The site on this bacterial mRNA interferase poses a mixed chemical problem. Tryptophan, proline and aliphatic side chains lie among lysines, a glutamate and exposed loop backbone, so a binder has to cover greasy surface while accommodating the polar groups around it. The binder here is a 113-residue nanobody.

Target sequence: MVILQGDIYWLHLSEPKGSEPGYSHPVVIISNDSFNISNINTVSVVLLTSNQKWANIIGNVRLLKGEGNLPKSCIANITQITTINKSELGEKIGKLSNSKIEEIIAGINFYIKRRII

Starting nanobody: QVQLQESGGGLVQPGGSLRLSCAASGTTFSNSIVGWYRQAPGKERELVASIDDDDSIYYAESVEGRFTISRDNVKNTLYLQMNSLKPEDTAMYYCRDYDYRSWGQGTQVTVSS

Modelled complex:
Amino acid sequence: MVILQGDIYWLHLSEPKGSEPGYSHPVVIISNDSFNISNINTVSVVLLTSNQKWANIIGNVRLLKGEGNLPKSCIANITQITTINKSELGEKIGKLSNSKIEEIIAGINFYIKRRII
Amino acid sequence: QVQLQESGGGLVQPGGSLRLSCAASGTTFSNSIVGWYRQAPGKERELVASIDDDDSIYYAESVEGRFTISRDNVKNTLYLQMNSLKPEDTAMYYCRDYDYRSWGQGTQVTVSS
């Protein structure tokens, strides 16, 4: 399984247990490919939320229905950066355009850039 | 436990029609984000159509005008009506609920003369 920056995956949130379903959630790979193709066991991701209240957070990126095979408009929530094991990724949903990848990276930089207040 | 079972696939000639069904148990399709995906041999799965939790509908450009997605909340079933089928529509078709990790077995659609 080759994991690349800008890929969208179903992240496995929980395993099925008895009659309880296993849950998943879409994420975008944000770690760069020098690390992604290495033997490091982890990747860094941004959660995609369908909750539109997050659309107005500065730096967040709107993704339309059908972009990257997403079935619903989503917000890349740049404040929810998570590092996960590669084994927690489910199936690949799709891939973002380079311009959307760059928008997300810019949003992350805006979020983490040191500011003196 | 969420289980999805697709049906309705088959062999058809170009220009033909098929109606796919997806029966769900362990979840309800009402107020869910649900969709149809397809995977041709040697290709990645792609989204074909979806119904949002507000009933808004999306179609991939390649199928718009030919395919119609719908759901029956009484029967808890998702449908895909496929008209004017082309050889390019040949694929395994899957339904999926956005929130759950389960995929069904899929149903094969083959369009050939």

All structures and outcomes come from computation, and none from experiment. Residues are numbered sequentially along each chain, not by an antibody scheme.

In the starting model, the nanobody's CDR1, CDR2 and nearby framework meet the target loop running from K65 to K72, while CDR3 lies against target W10 and reaches along the stretch from H12 to P26. Each candidate is made from the template, meaning the best design so far, and is compared with it. All mutations are in the binder, and they are carried forward only when the candidate improves on the template.

Do D53->I and R96->H together help or harm binding?

Prediction: They harm it greatly. In the template, binder D53 in CDR2 forms a salt bridge with target K72, and binder R96 in CDR3 rests on target W10 while hydrogen bonding to S24. The candidate has no reliable placement on the target, and the damage cannot be assigned to either mutation.

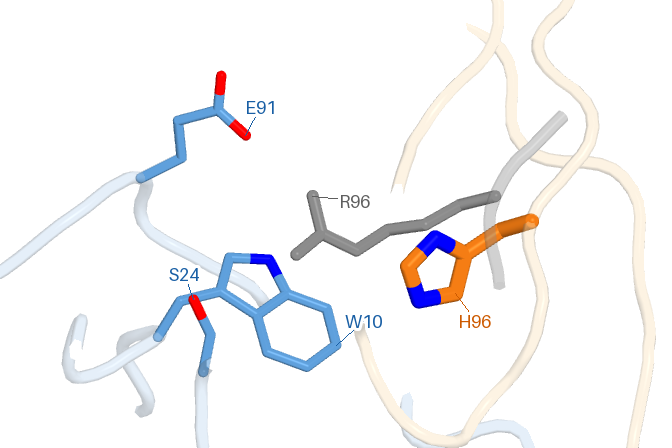
R96->H beside target W10, S24 and E91, with the old side chain gray, the new one orange and target residues blue. Each close-up shows one of several predicted models, with close polar atoms joined by dashes; the discussion ignores those that don't recur across predictions.

Would S50->N with D53->N count as an affinity-maturing change?

Prediction: No, expected affinity erodes sharply. Binder S50 in CDR2 sits against target P71 and hydrogen bonds to its backbone. Asparagine is bulkier than that serine, and at position 53 it removes the charge facing target K72. No dependable complex emerges to show which matters.

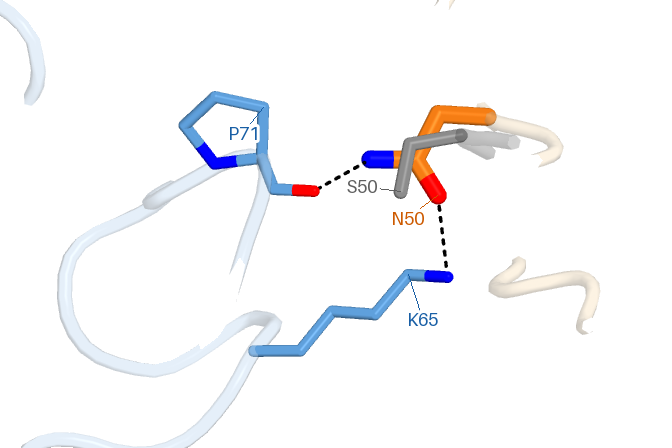
S50->N near target K65 and P71.

If we swap in Y98->Q and R101->H, does the nanobody hold the target any differently?

Prediction: Yes, its modelled hold is far weaker. Both residues are in CDR3. Binder Y98 covers target W10, P26 and P71, while binder R101 hydrogen bonds to target H12, S14 and G22 and pairs with E15. Giving up both an aromatic ring and a long, charged side chain plausibly undermines the loop's fit, but the candidate cannot be positioned with confidence.

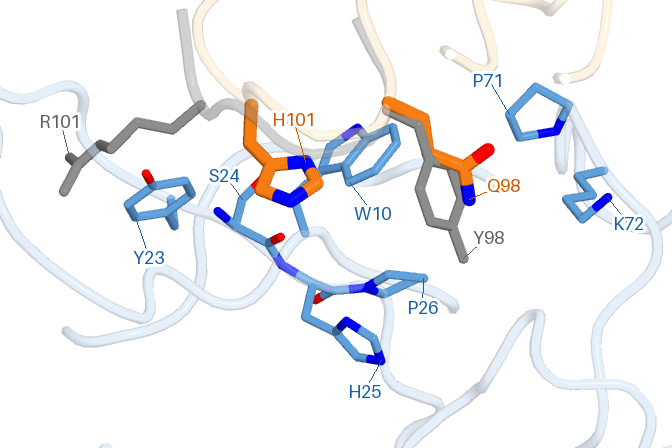
Y98->Q and R101->H laid onto the template's pose, near target W10, S24, P26 and P71.

Imagine a nanobody that differs from the template only by S56->K. How would its affinity compare?

Prediction: Its computed affinity is much lower. Binder S56 in CDR2 only grazes target K65, so there is little contact to lose. A likely explanation is repulsion between the new lysine and the target's, although the candidate's position is too uncertain to confirm it.

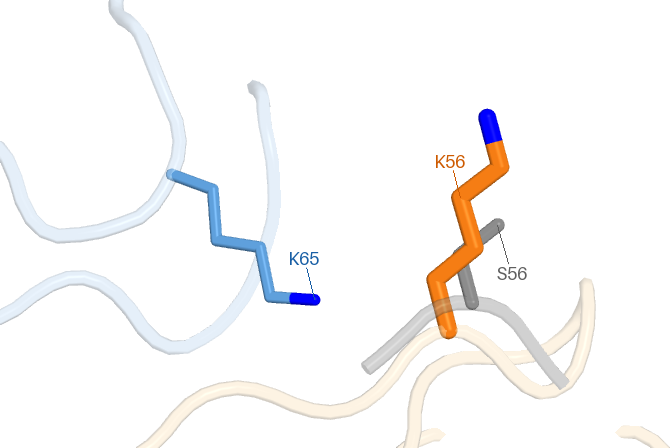
S56->K beside target K65.

Y98->W: keep or toss, as far as binding goes?

Prediction: Keep, since predicted binding improves greatly. The tryptophan retains the tyrosine's contacts with target W10, P26 and P71 and also reaches L70 and I93. Its larger ring system probably fills this hydrophobic patch more completely.

The surrounding interface adjusts. Binder Q1 and V2 let go of target S19 and P21, binder R96 leaves target W10 and pairs with E91, and binder R101 now lies against target W10 and S24. This candidate becomes the template.

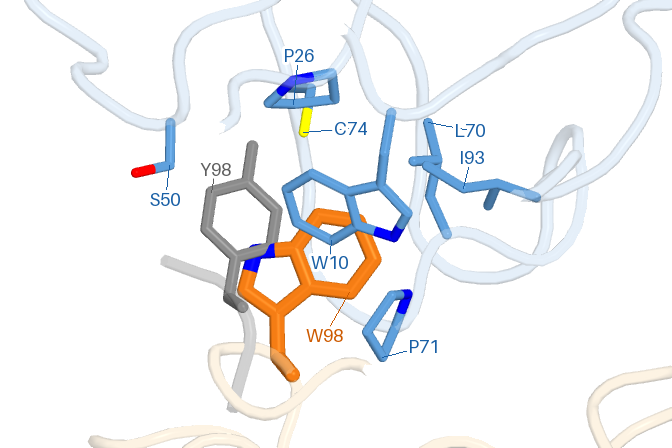
Y98->W among target W10, P26, L70, P71 and I93.

Does R96->D help or harm binding?

Prediction: It harms it severely. Binder R96 has a salt bridge to target E91 in the template, and aspartate would put a negative charge near that glutamate. Repulsion is a reasonable inference, though the candidate yields no trustworthy structure.

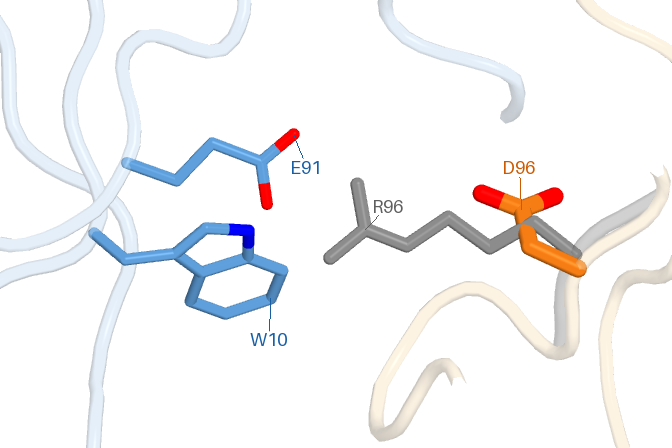
R96->D laid onto the template's pose, with target W10 and E91.

Would S50->R with Y58->Q mature the affinity?

Prediction: No, modelled affinity falls steeply. These CDR2 residues meet the same target loop, binder S50 at P71 and binder Y58 at K65 and G66. Arginine may crowd the loop, and glutamine lacks the flat face that tyrosine lays against it. The bound arrangement is uncertain, and the two effects cannot be separated.

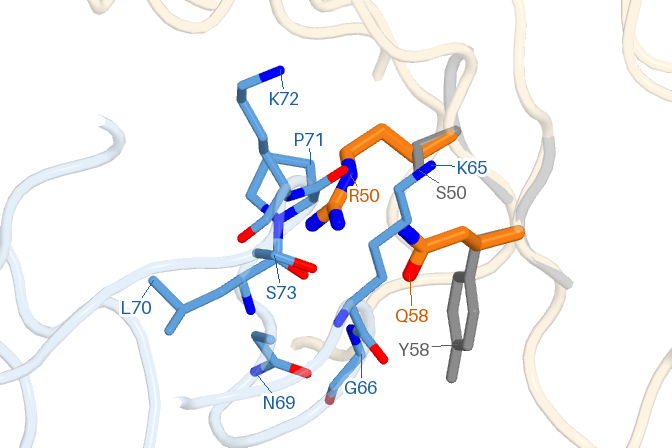
S50->R and Y58->Q laid onto the template's pose, along target K65, G66, P71 and K72.

With S56->T and R101->T swapped in, does the nanobody's hold change?

Prediction: Yes, it is expected to lose much of its hold. Binder S56 hydrogen bonds to target K65 in this template, whereas threonine merely brushes it. Binder T101 gives up target W10 and lies along H12, G22, Y23 and S24, with a backbone hydrogen bond to G22. Binder Q1 and V2 return to the target, but binder W98 loses target I93. The added contacts apparently do not make up for those lost at K65 and the hydrophobic patch.

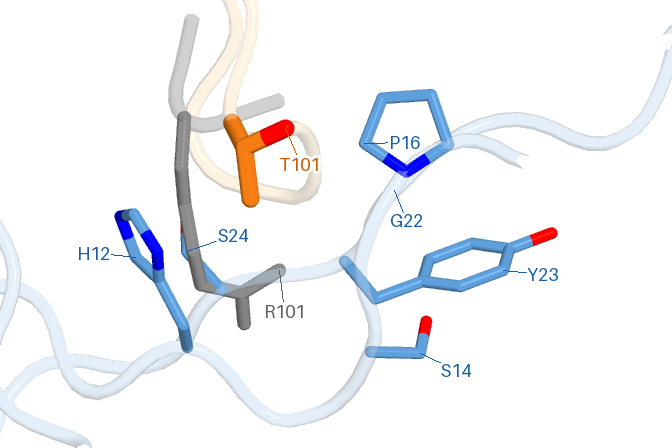
R101->T with the old binder laid onto the new pose, near target H12, G22, Y23 and S24.

Suppose the only differences from the template are I33->E and S56->Q. Where does affinity stand?

Prediction: It stands far below the template's. Binder I33 in CDR1 leans on target P71 and K72. Glutamate might seem suited to the lysine, but it also brings charge next to a nonpolar proline, and glutamine may disturb the hydrogen bond from binder position 56 to target K65. No convincing placement is available to test either idea.

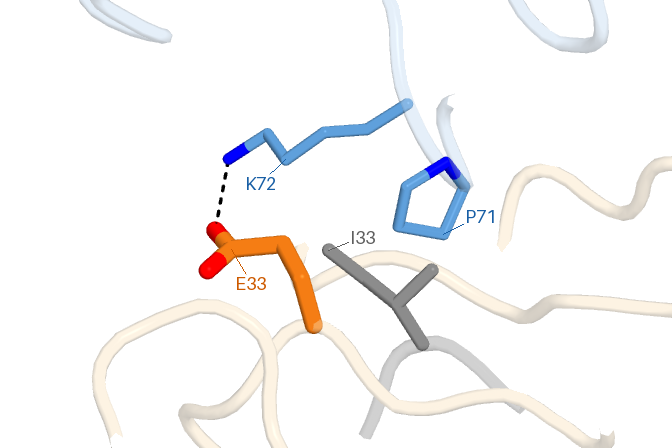
I33->E beside target P71 and K72.

S50->V with R101->N: keep or toss?

Prediction: Toss, as computed binding is far worse. Valine has no hydroxyl to offer the backbone of target P71, and asparagine is much shorter than the arginine that spans target W10 and S24. Either loss could contribute, and the candidate's contacts remain undefined.

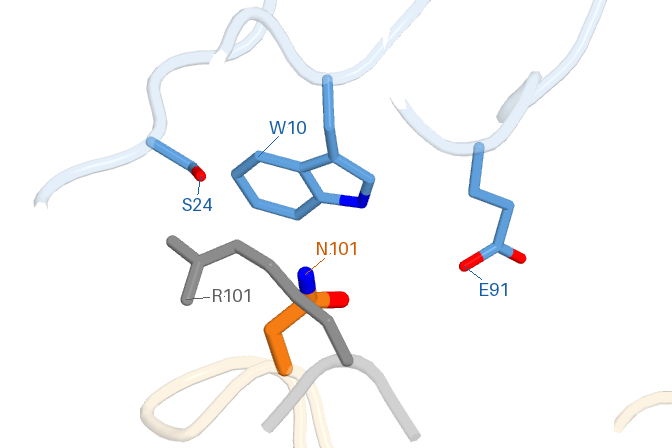
R101->N laid onto the template's pose, with target W10, S24 and E91.

Put plainly, does S50->G help or harm binding?

Prediction: It does great harm. Glycine removes the side chain that touches target P71 and hydrogen bonds to its backbone, and no credible complex results. Because glycine adds no bulk, the serine seems to contribute something of its own, although extra backbone flexibility could also be involved.

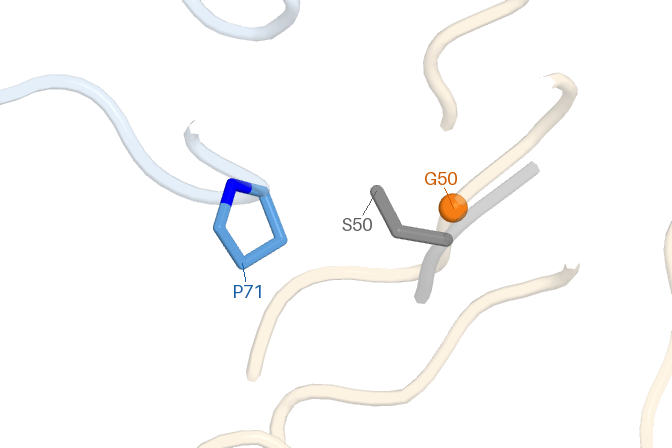
S50->G beside target P71.

Would S50->W be an affinity-maturing mutation?

Prediction: No, expected affinity drops a long way. Tryptophan replaces the small hydroxyl group facing target P71 with a large ring system, and the model finds no secure fit. With glycine also faring badly, this position probably calls for both small size and a well-placed hydrogen bond.

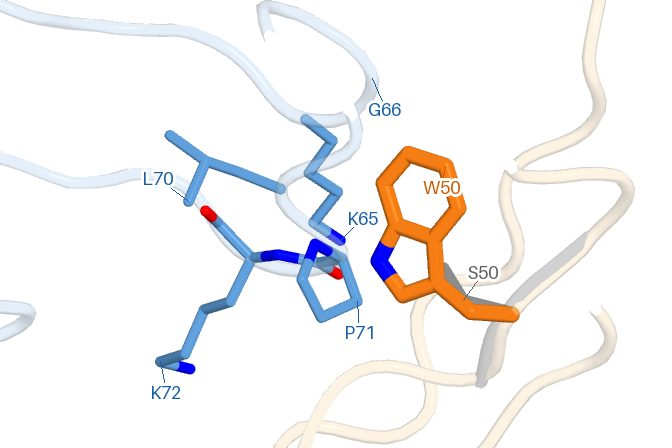
S50->W laid onto the template's pose, among target K65, G66, L70, P71 and K72.

If Y58->H and R101->S go in together, does the nanobody grip any differently?

Prediction: Yes, its predicted grip is much looser. Histidine offers a smaller ring to target K65 and G66, and serine has little of arginine's reach across target W10 and S24. Reduced coverage is a plausible cause, but the structure is unreliable and neither mutation is tested alone.

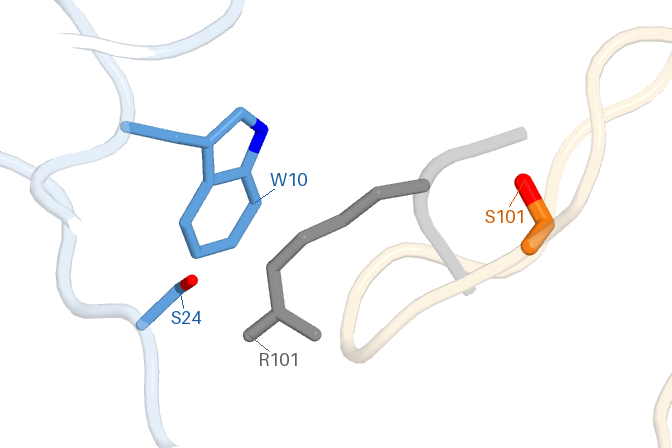
R101->S laid onto the template's pose, beside target W10 and S24.

Imagine changing only D53->E. How would affinity compare with the template's?

Prediction: It is roughly unchanged. Binder D53 pairs with target K72, while the longer glutamate makes no lasting contact with the target. That particular salt bridge therefore appears dispensable, though the negative charge, which both residues carry, may still matter. The template keeps D53.

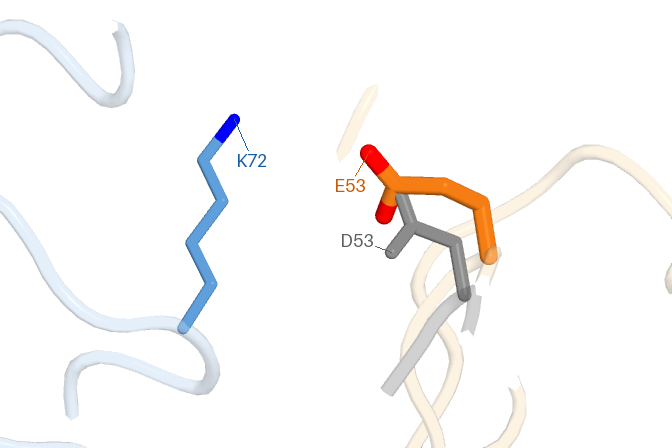
D53->E near target K72.

I33->L with S56->G: keep or toss?

Prediction: Toss, because modelled binding worsens greatly. Leucine keeps the hydrophobic character facing target P71 and K72 but branches differently, and glycine removes the hydroxyl that bonds to target K65. The changes look modest, and without a well-defined complex the contacts do not explain so large a loss.

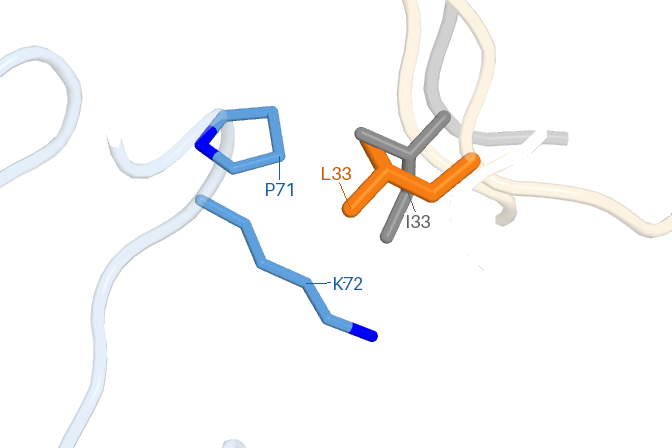
I33->L beside target P71 and K72.

Do R96->H and R101->W help or harm binding?

Prediction: They harm it badly. Binder H96 loses the arginine's salt bridge to target E91 and finds no stable partner, while binder W103 in the framework stops resting on that same glutamate. Binder W101 still touches target W10 and trades S24 for H12. The loss of contact around target E91 may explain the result, but the blame could be shared.

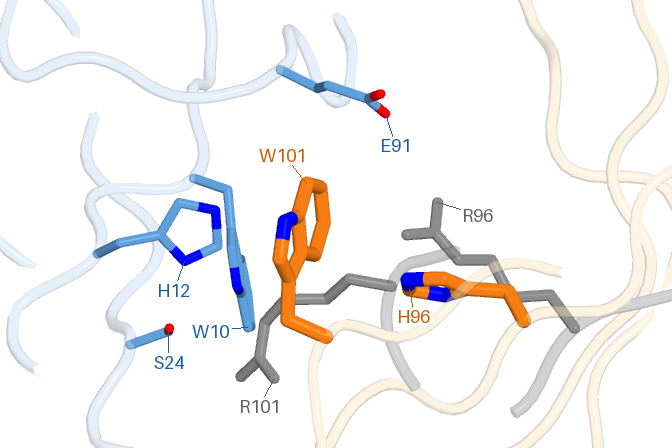
R96->H and R101->W near target W10, H12, S24 and E91.

Would S56->E with Y100->S count as affinity maturation?

Prediction: Yes, computed affinity rises greatly. Binder E56 makes a salt bridge to target K65 where serine has a hydrogen bond. Nearby, binder D52 gives up its bridge to K65 and binder D54 gains one to target K72. At position 100 in CDR3, neither the template's tyrosine nor the new serine touches the target consistently.

Charge pairing at position 56 is an attractive explanation, and it agrees with the poor result for lysine there. An indirect contribution from Y100->S cannot be excluded, however. Both mutations enter the template.

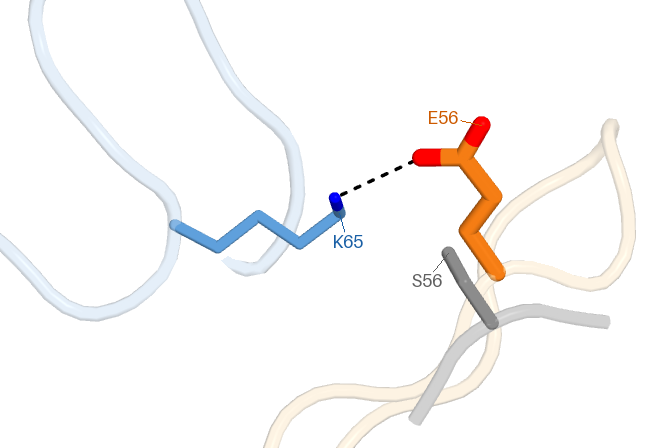
S56->E beside target K65.

If we swap in I33->T and R96->Y, does the nanobody hold on any differently?

Prediction: Yes, it is expected to hold on better. Binder T33 stays against target P71 and K72 and adds a hydrogen bond to K72. Binder Y96 exchanges the arginine's salt bridge with target E91 for a hydrogen bond to target W10, so a positive charge is not essential there.

Elsewhere, binder Y37 settles against target N69 and binder W98 reaches target K72. Binder D52 leaves K72 and regains its bridge to target K65, while binder D54 loses its bridge to K72. The gain belongs to the two mutations jointly, and both are kept.

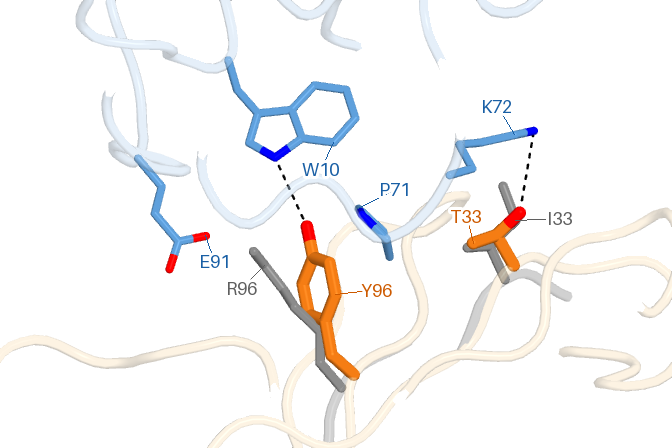
I33->T and R96->Y with target W10, P71, K72 and E91.

The best design overall carries I33->T, S56->E, R96->Y, Y98->W and Y100->S. It is predicted to bind far better than the starting nanobody, and its interface is modelled with confidence.

Final nanobody: QVQLQESGGGLVQPGGSLRLSCAASGTTFSNSTVGWYRQAPGKERELVASIDDDDEIYYAESVEGRFTISRDNVKNTLYLQMNSLKPEDTAMYYCYDWDSRSWGQGTQVTVSS

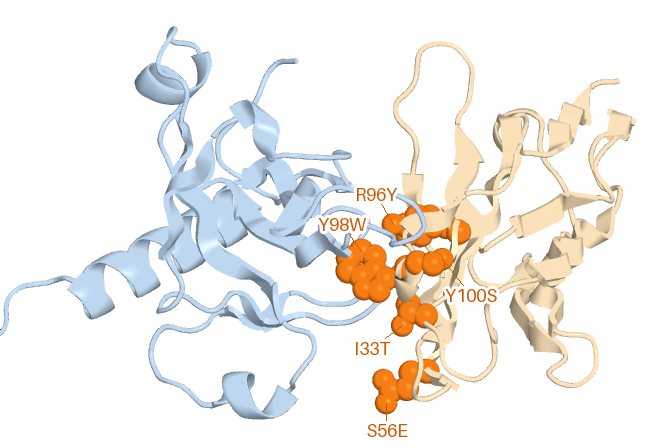
The whole final complex, with the target pale blue, the binder pale orange and the side chains that differ from the start as orange spheres.

The predictions favor a large aromatic side chain at binder position 98, where tryptophan covers target W10, P26, L70, P71 and I93. This is the one gain traced to a single mutation. They also favor acidic CDR2 residues facing the target's lysines, with binder D52 and E56 at K65 and binder D53 at K72, although glutamate does about as well at position 53. Threonine at 33 and tyrosine at 96 are favored as a pair, offering hydrogen bonds to target K72 and W10.

Several original residues look worth preserving. Binder position 50 prefers a small serine bonded to the backbone of target P71, and every candidate that alters it fares far worse. Binder Y58 supplies a flat ring against target K65 and G66, and binder R101 a long side chain across target W10 and S24, though the evidence for both comes only from paired mutations. The framework also takes part, with binder Y37, R45 and L47 around target N69, and binder R45 and W103 at target E91, but no candidate tests these positions.

The predictions argue against enlarging or removing the side chain at 50, placing a positive charge at 56 beside target K65, or placing a negative charge at 96 near target E91.